The target was a polymerase nucleotidyl transferase domain-containing protein from Thermoplasmatales.

Target sequence: MEIIEKRMNQRNDILHNAIKYADSLKFKCTAILIGSYARGDFNLWSDIDILIIGDFQGNPLQRLKNIDFPPGYETILLTIDEVNKLKSKNSKFIKDAFNDGIILRDDHLLFSSNSK

Starting minibinder: NNLSEEEKKQVFRLLRQIKRQLKVGREANGELDHEKAKKEAFEIVMQRHKNFDESHRKEFDKYFDQ

Modelled complex:
């Protein structure tokens, strides 16, 4: 079906560009594609949602002042401590991000496949 | 008002992102001072959109307080 193939190509293009964006970040981070593109239920109007986990300083809004993001992207910027707090609170946001998310970059080795 | 339609669209998208960041932050860290958050949000919009200034404060306040 041509419609299904077009959606898969669109998702692959989005993933490719998201990896390039994540690689462009000049600080240690783990970046995860989340939301509708990660789940596959996106449409033409969907934003590209990215969770960025890093060693940010300051309150949640101060982080946005220094992070550049392309048009159509929405970023959520969390510290590792905040991720751990959200996990301990059974946050649906963080559970969905780690269950459905697609790894773009993983400097913190949060998704390590190395088992010894 | 000197914002183009494209700039208005970009400002609304940024405000949606700010509100989402605040929502997740509240879930992680607890409630934030609403007035301090609004002040910082306004500063972020001005930083990113040079045509956005104090003349837009009433519309900003209305949207942010929703």
């Amino acid at each position: 079906m041509e419609i299904i193939e077009k959606r898969m190509n669109q998702r692959n293009d989005i993933l490719h560009n998201a990896i390039k964006y994540a690689d462009s970040l000049k600080f240690k981070c783990t970046a995860i594609l989340i939301g509708s593109y990660a789940r596959g239920d996106f449409n033409l109007w969907s934003d590209i949602d990215i969770l960025i986990i890093g060693d940010f300083q300051g309150n949640p809004l101060q982080r946005l002042k220094n992070i550049d993001f392309p048009p159509g992207y929405e970023t959520i910027l969390l510290t590792i401590d905040e991720v751990n707090k959200l996990k301990s609170k059974n946050s649906k946001f963080i559970k969905d991000a780690f269950n459905d998310g697609i790894i773009l970059r993983d400097d913190h080795l949060l998704f390590s496949s190395n088992s010894k | 008002n000197n914002l183009s339609e494209e700039e208005k669209k970009q400002v609304f998208r940024l405000l949606r992102q700010i509100k989402r960041q605040l929502k997740v932050g509240r879930e992680a860290n607890g409630e934030l001072d609403h007035e301090k958050a609004k002040k910082e949000a306004f500063e972020i919009v001005m930083q990113r959109h040079k045509n956005f200034d104090e003349s837009h404060r009433k519309e900003f306040d209305k949207y942010f307080d929703q």

All structures and effects described here were predicted by computer, and no binding was measured.

## Round 1

Changing the binder's phenylalanine 12 to leucine, valine 24 to isoleucine, leucine 32 to tyrosine and alanine 37 to methionine was predicted to boost binding. Ile24, like valine, lay against target Ile76, Leu78 and Phe93, while position 12 stayed outside the interface. Tyr32 newly reached target Pro60, and Met37 covered target Asn59 and Leu61, plausibly burying more nonpolar surface. This design became the current lead.

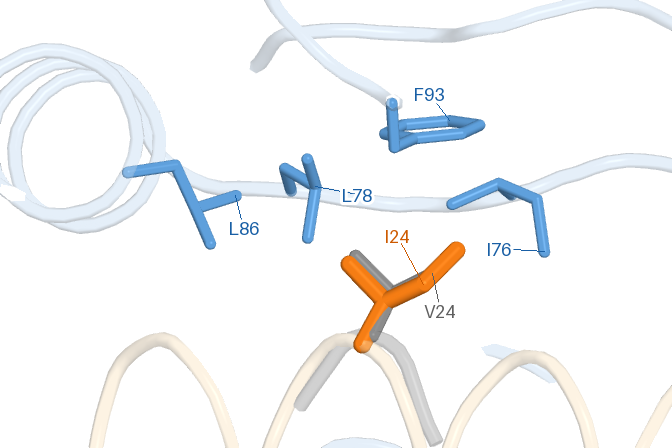
Valine 24 (gray) to isoleucine (orange), with target Ile76, Leu78 and Phe93 (blue). The close-ups each come from a single predicted structure, whose polar contacts are dashed; the text goes by what most predictions agree on, which may be fewer bonds.

## Round 2

With arginine 16 to serine, glutamine 17 to histidine, isoleucine 18 to arginine and isoleucine 24 to valine, the binder ranked lower than the current lead. His17 preserved a hydrogen bond to the target's Thr75 backbone, but Ser16 lost salt bridges to target Asp47 and Glu74. Arg18 brought a charge beside nonpolar target Leu61 and Leu64, a possible mismatch.

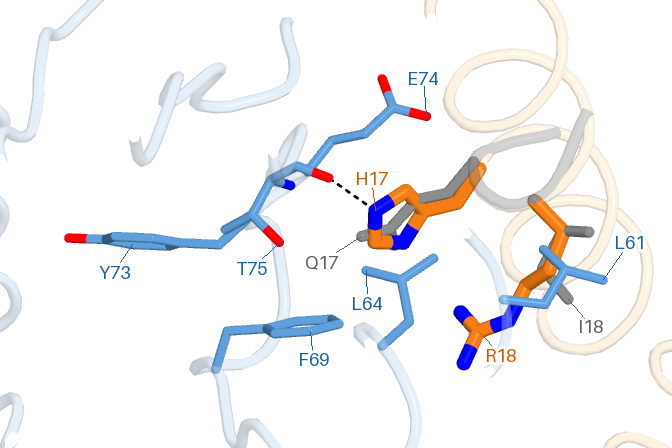
Glutamine 17 to histidine and isoleucine 18 to arginine, near target Leu61, Leu64 and Thr75.

## Round 3

Together, glutamine 21 to glutamate, leucine 22 to valine, lysine 36 to arginine and glutamate 43 to aspartate were computed to be strongly unfavorable. Binder Gln21 had hydrogen-bonded to the target backbone at Pro60 and Leu77. Glutamate kept only the latter bond, probably because it lacked the amide's hydrogen donor. The shorter Asp43 also lost the salt bridge to target Lys65.

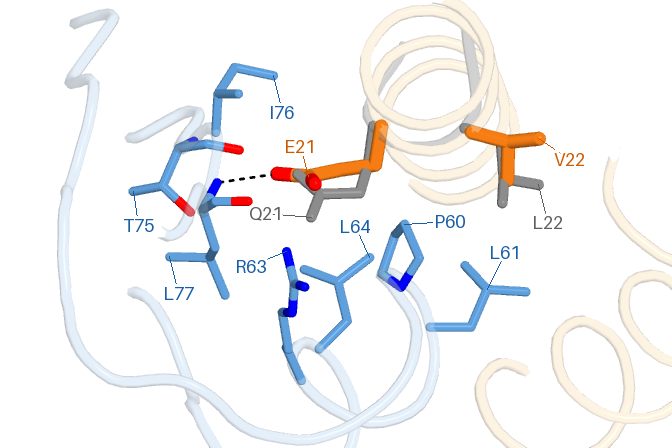
Glutamine 21 to glutamate and leucine 22 to valine, near target Pro60, Leu61 and Leu77.

## Round 4

Arginine 13 to lysine, glutamine 17 to alanine, glutamate 40 to isoleucine and isoleucine 44 to valine left predicted binding about unchanged. Lys13 maintained the salt bridge to target Asp47. Ala17 gave up hydrogen bonding to target Thr75, perhaps offset by a new salt bridge between binder Arg48 and target Asp68. The current lead was retained.

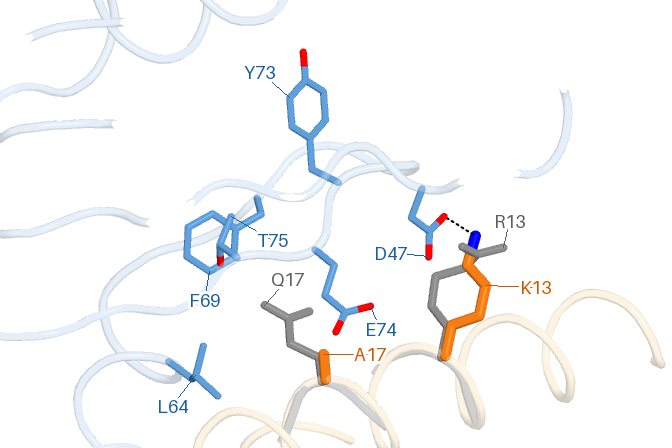
Glutamine 17 to alanine and arginine 13 to lysine, with target Asp47 and Thr75.

## Round 5

Arginine 20 to lysine, leucine 22 to alanine, isoleucine 24 to valine and glutamate 40 to arginine were expected to reduce affinity. The broad guanidinium of binder Arg20 had bridged target Asp49 and Glu74, whereas lysine paired only with Glu74. The small Ala22 scarcely reached target Leu61, another possible cost.

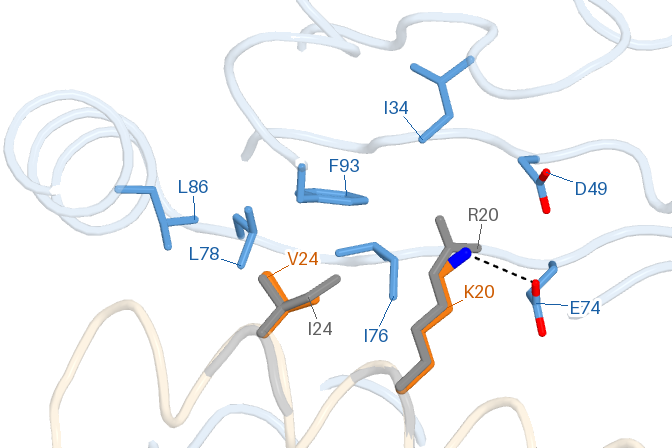
Arginine 20 to lysine and isoleucine 24 to valine, with target Asp49, Glu74 and Ile76.

## Round 6

A variant carrying arginine 16 to tyrosine, glutamine 17 to methionine, leucine 22 to isoleucine and alanine 28 to glycine ranked much lower. Binder position 16 lost its salt bridges and position 17 its hydrogen bonds. Gly28 lacked the methyl group that had rested on target Glu82 and Leu86, and may also have loosened the first helix.

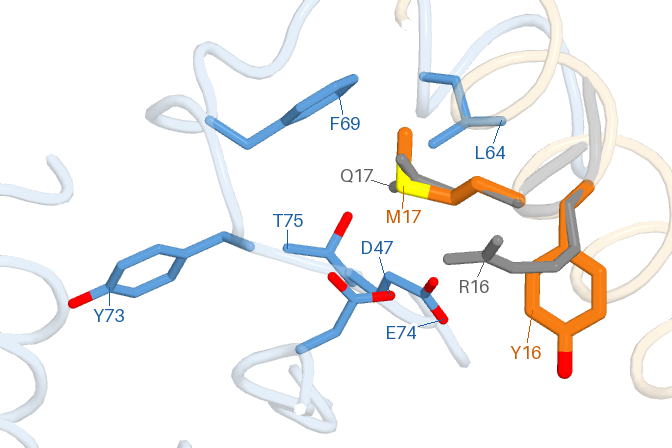
Glutamine 17 to methionine and arginine 16 to tyrosine, beside target Asp47, Glu74 and Thr75.

## Round 7

Arginine 13 to leucine, glutamine 21 to asparagine, asparagine 29 to glutamine and alanine 41 to leucine were predicted to diminish binding. Gln29 preserved hydrogen bonds to target Glu82 and Lys85, but uncharged Leu13 could not pair with target Asp47. The shorter Asn21 exchanged a bond to the target's Pro60 backbone for one to Thr75.

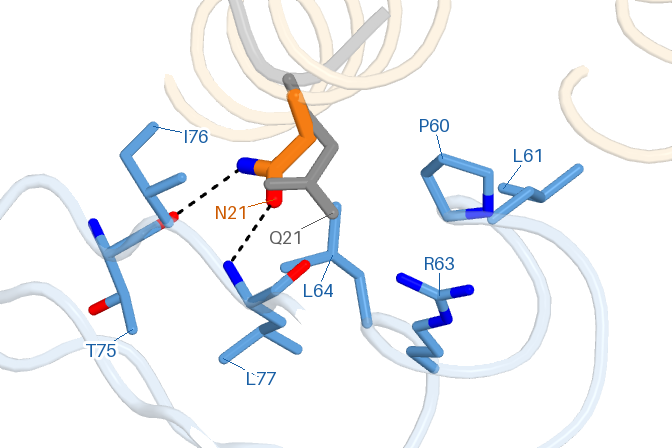
Glutamine 21 to asparagine, among target Pro60, Thr75 and Leu77.

## Round 8

Combining alanine 28 to asparagine, methionine 37 to histidine, isoleucine 44 to tyrosine and arginine 48 to isoleucine was computed to be highly unfavorable. His37 no longer held target Asn59 and Leu61, and Ile48 left target Phe69. These losses along the binder's second helix apparently outweighed a new bond from Tyr44 to the target's Lys65 backbone.

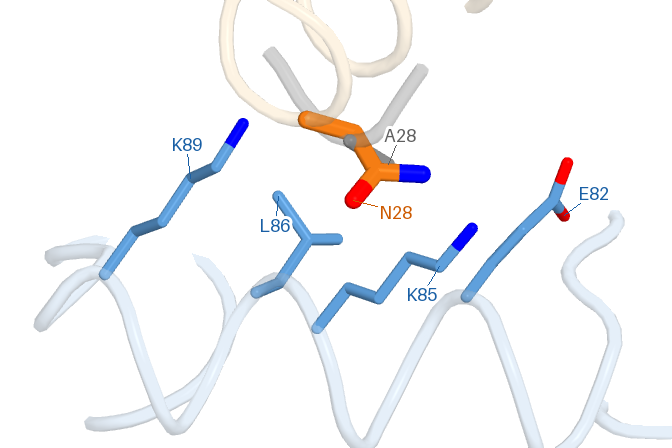
Alanine 28 to asparagine, facing target Glu82, Lys85, Leu86 and Lys89.

## Round 9

After glutamine 17 to asparagine, leucine 22 to methionine, alanine 28 to tyrosine and isoleucine 44 to valine, the design ranked roughly level with the current lead. Asn17 still bonded to the target's Thr75 backbone. Tyr28 added packing against target Leu78 and Lys85 but lost the backbone bond to target Lys89, suggesting that gains and losses balanced. These substitutions were not kept.

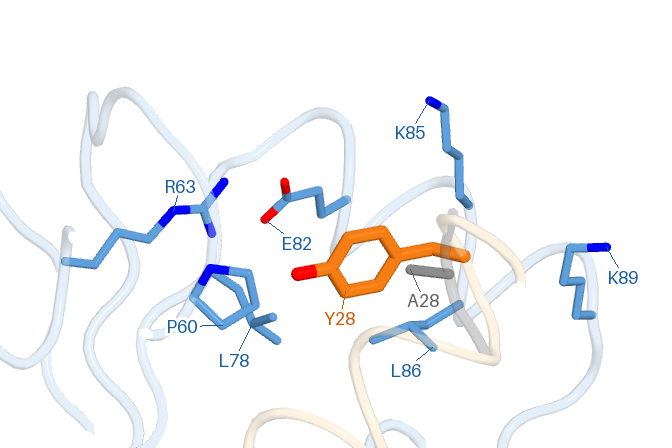
Alanine 28 to tyrosine, with target Leu78, Lys85 and Lys89.

## Round 10

Glutamine 17 to arginine, isoleucine 24 to valine, alanine 41 to methionine and glutamate 43 to proline were expected to reduce affinity sharply. Arg17 bonded to the target backbone at Tyr73 instead of Thr75. Pro43 removed the salt bridge to target Lys65 and, having no backbone amide hydrogen, probably strained the second helix.

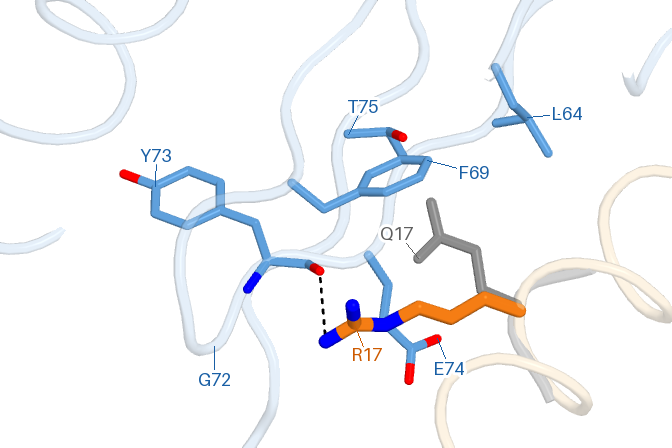
Glutamine 17 to arginine, alongside target Tyr73, Glu74 and Thr75.

## Round 11

With arginine 13 to tyrosine, glutamine 21 to methionine, lysine 36 to threonine and arginine 48 to tryptophan, the binder ranked lower. Tyr13 replaced the salt bridge to target Asp47 with a hydrogen bond. Met21 and Trp48 still touched the target but no longer bonded to its backbone, suggesting that packing alone was a poor replacement.

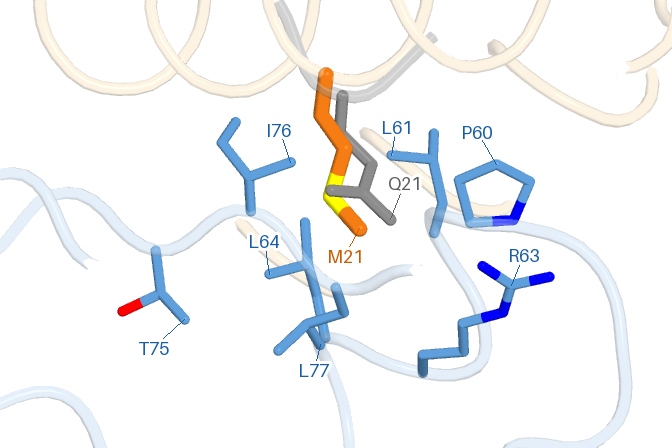
Glutamine 21 to methionine, near target Pro60, Ile76 and Leu77.

## Round 12

Glutamine 17 to aspartate, glutamine 21 to lysine, asparagine 29 to isoleucine and alanine 41 to tyrosine were predicted to diminish binding greatly. The binder could not be placed reliably, so contacts could not explain the result. Putting charges where neutral amides had met the target backbone was one possible cause.

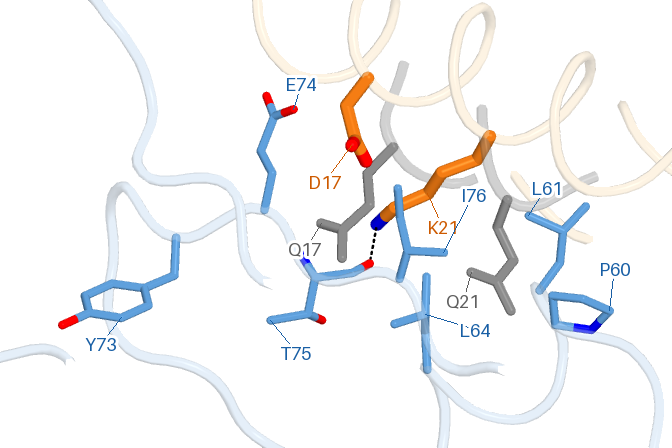
Glutamine 21 to lysine and glutamine 17 to aspartate, with target Pro60 and Thr75.

## Round 13

The combination of arginine 20 to histidine, isoleucine 24 to phenylalanine, glutamate 43 to tryptophan and isoleucine 44 to tryptophan ranked far lower. His20 and Trp43 forfeited salt bridges to target Asp49, Glu74 and Lys65. Despite its size, Phe24 lost contact with target Leu78, hinting that shape mattered more than bulk.

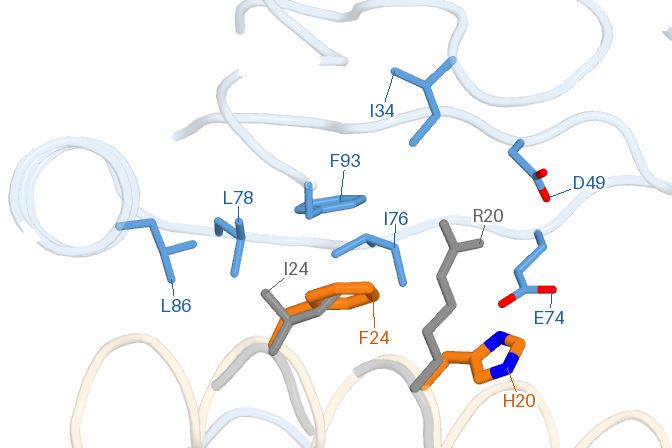
Isoleucine 24 to phenylalanine and arginine 20 to histidine, with target Asp49, Glu74 and Leu78.

## Round 14

Leucine 22 to isoleucine, isoleucine 24 to proline, glutamine 47 to arginine and arginine 48 to leucine were computed to be very unfavorable. Pro24 lost target Ile76 and may have distorted the first helix, where Gln17 stopped bonding to target Thr75. Binder positions 47 and 48 also lost their bonds to the target backbone.

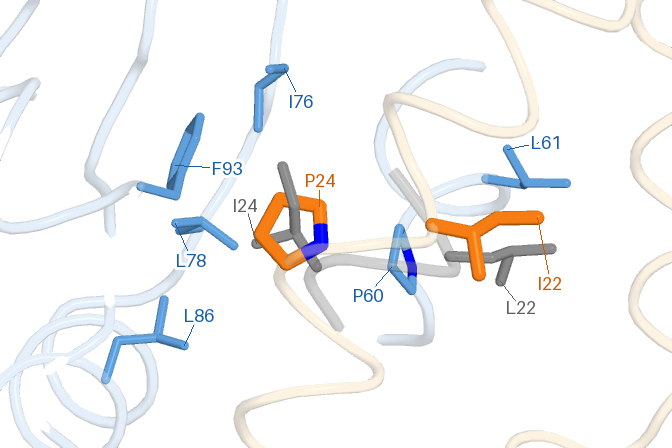
Isoleucine 24 to proline and leucine 22 to isoleucine, near target Leu61, Ile76 and Phe93.

## Round 15

Changing arginine 20 to histidine, isoleucine 24 to valine, alanine 28 to glycine and tyrosine 32 to leucine was expected to reduce affinity. Binder Val24 and Leu32 kept their packing partners. The likelier costs were the mostly neutral His20, which traded salt bridges for a hydrogen bond to target Glu74, and Gly28, which only grazed the target.

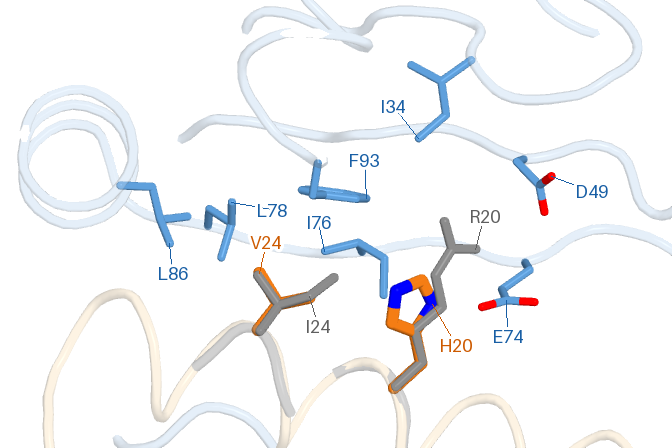
Isoleucine 24 to valine and arginine 20 to histidine, beside target Asp49, Glu74 and Ile76.

## Round 16

Glycine 25 to alanine, lysine 36 to glutamate, glutamate 40 to threonine and isoleucine 44 to valine were expected to enhance affinity. Ala25 set a methyl group against target Pro60 and perhaps steadied the first helix. Glu36 and Thr40 hydrogen-bonded to target Asn59, Thr40 also reached target Gln62, and Val44 shifted from target Leu61 to Leu64. No substitution could be credited alone, and all were carried into the current lead.

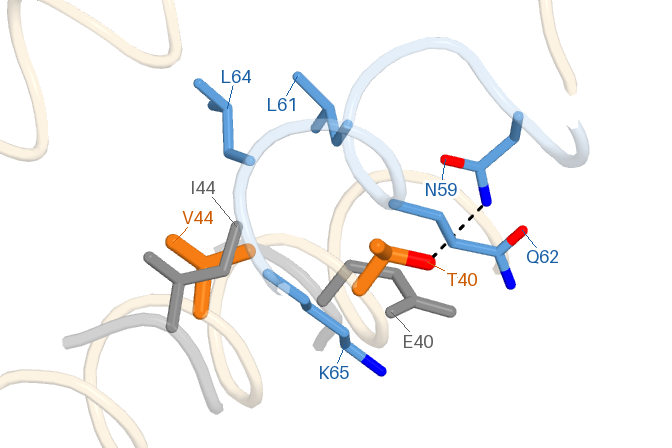
Glutamate 40 to threonine and isoleucine 44 to valine, with target Asn59, Leu61 and Leu64.

## Round 17

A design with glutamine 17 to tyrosine, methionine 37 to histidine, glutamine 47 to tryptophan and arginine 48 to leucine ranked much lower than the current lead. Tyr17 bonded to the target backbone at Pro60 rather than Thr75. Binder His37, Trp47 and Leu48 made no lasting contact, probably weakening the second helix's hold.

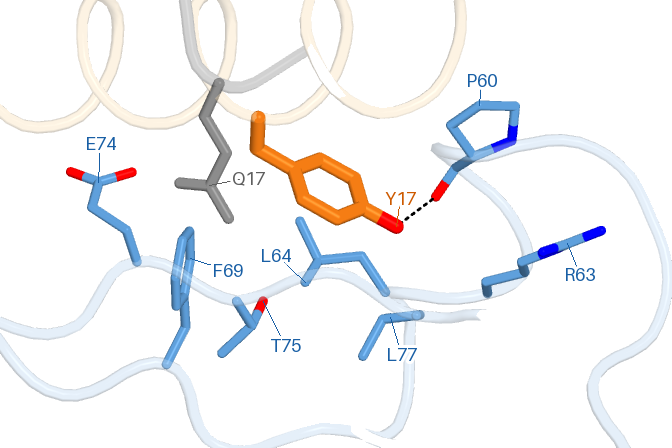
Glutamine 17 to tyrosine, among target Pro60, Phe69 and Thr75.

## Round 18

Isoleucine 24 to tryptophan, alanine 25 to glutamate, valine 44 to tyrosine and arginine 48 to histidine were predicted to diminish binding severely. Trp24, like phenylalanine earlier, missed target Leu78. His48, presumably too short, lost arginine's packing against target Phe69 and its bonds to the target backbone at Leu64 and Ile67.

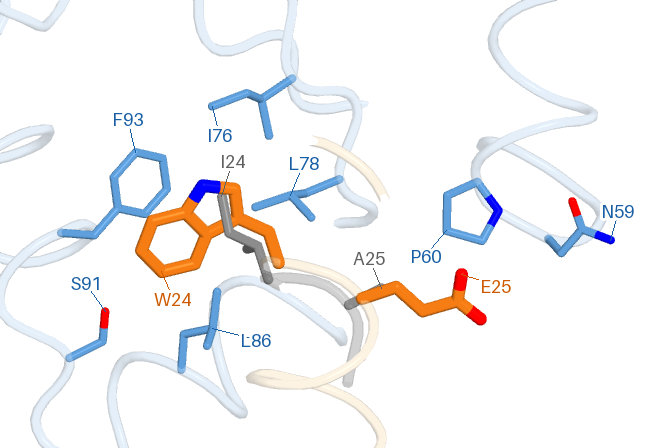
Isoleucine 24 to tryptophan and alanine 25 to glutamate, near target Pro60, Leu78 and Phe93.

## What the predictions favored

The best design combined the substitutions of rounds 1 and 16. It ranked far higher than the starting binder, and its interface was predicted with confidence.

Final sequence: NNLSEEEKKQVLRLLRQIKRQLKIAREANGEYDHEEMKKTAFEVVMQRHKNFDESHRKEFDKYFDQ

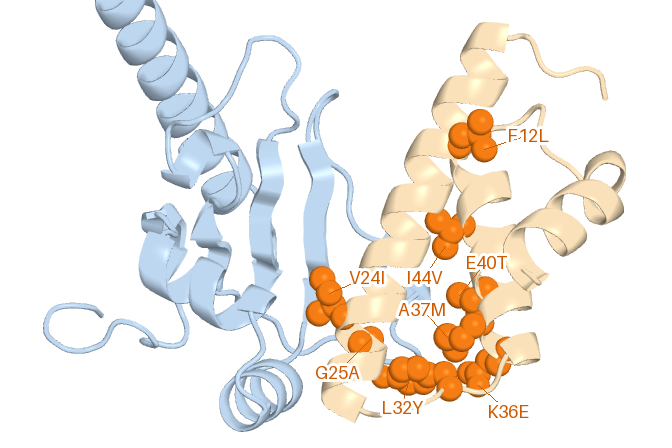
The final complex, with the target pale blue, the binder pale orange and the substituted side chains as orange spheres.

Because substitutions came in groups, the preferences at individual positions remained inferences. On the binder's first helix, the predictions favored a positive charge at 13 for target Asp47, arginine at 20 for target Asp49 and Glu74, and glutamine at 21 for the target backbone. A branched aliphatic residue at 24 suited target Ile76, Leu78 and Phe93. Position 17 accepted alanine or asparagine as well as glutamine in some combinations.

Around target Asn59, Pro60 and Leu61, the predictions favored packing from binder Ala25, Tyr32 and Met37, with hydrogen-bonding side chains at 36 and 40. Farther along the second helix, they favored Glu43 opposite target Lys65, a compact nonpolar residue at 44, and Gln47 and Arg48 reaching the target backbone. They disfavored designs with proline inside a helix, glycine at 28, histidine at 37, aromatic rings at 24 or 44, or replacements for binder Arg20, Gln21 or Arg48.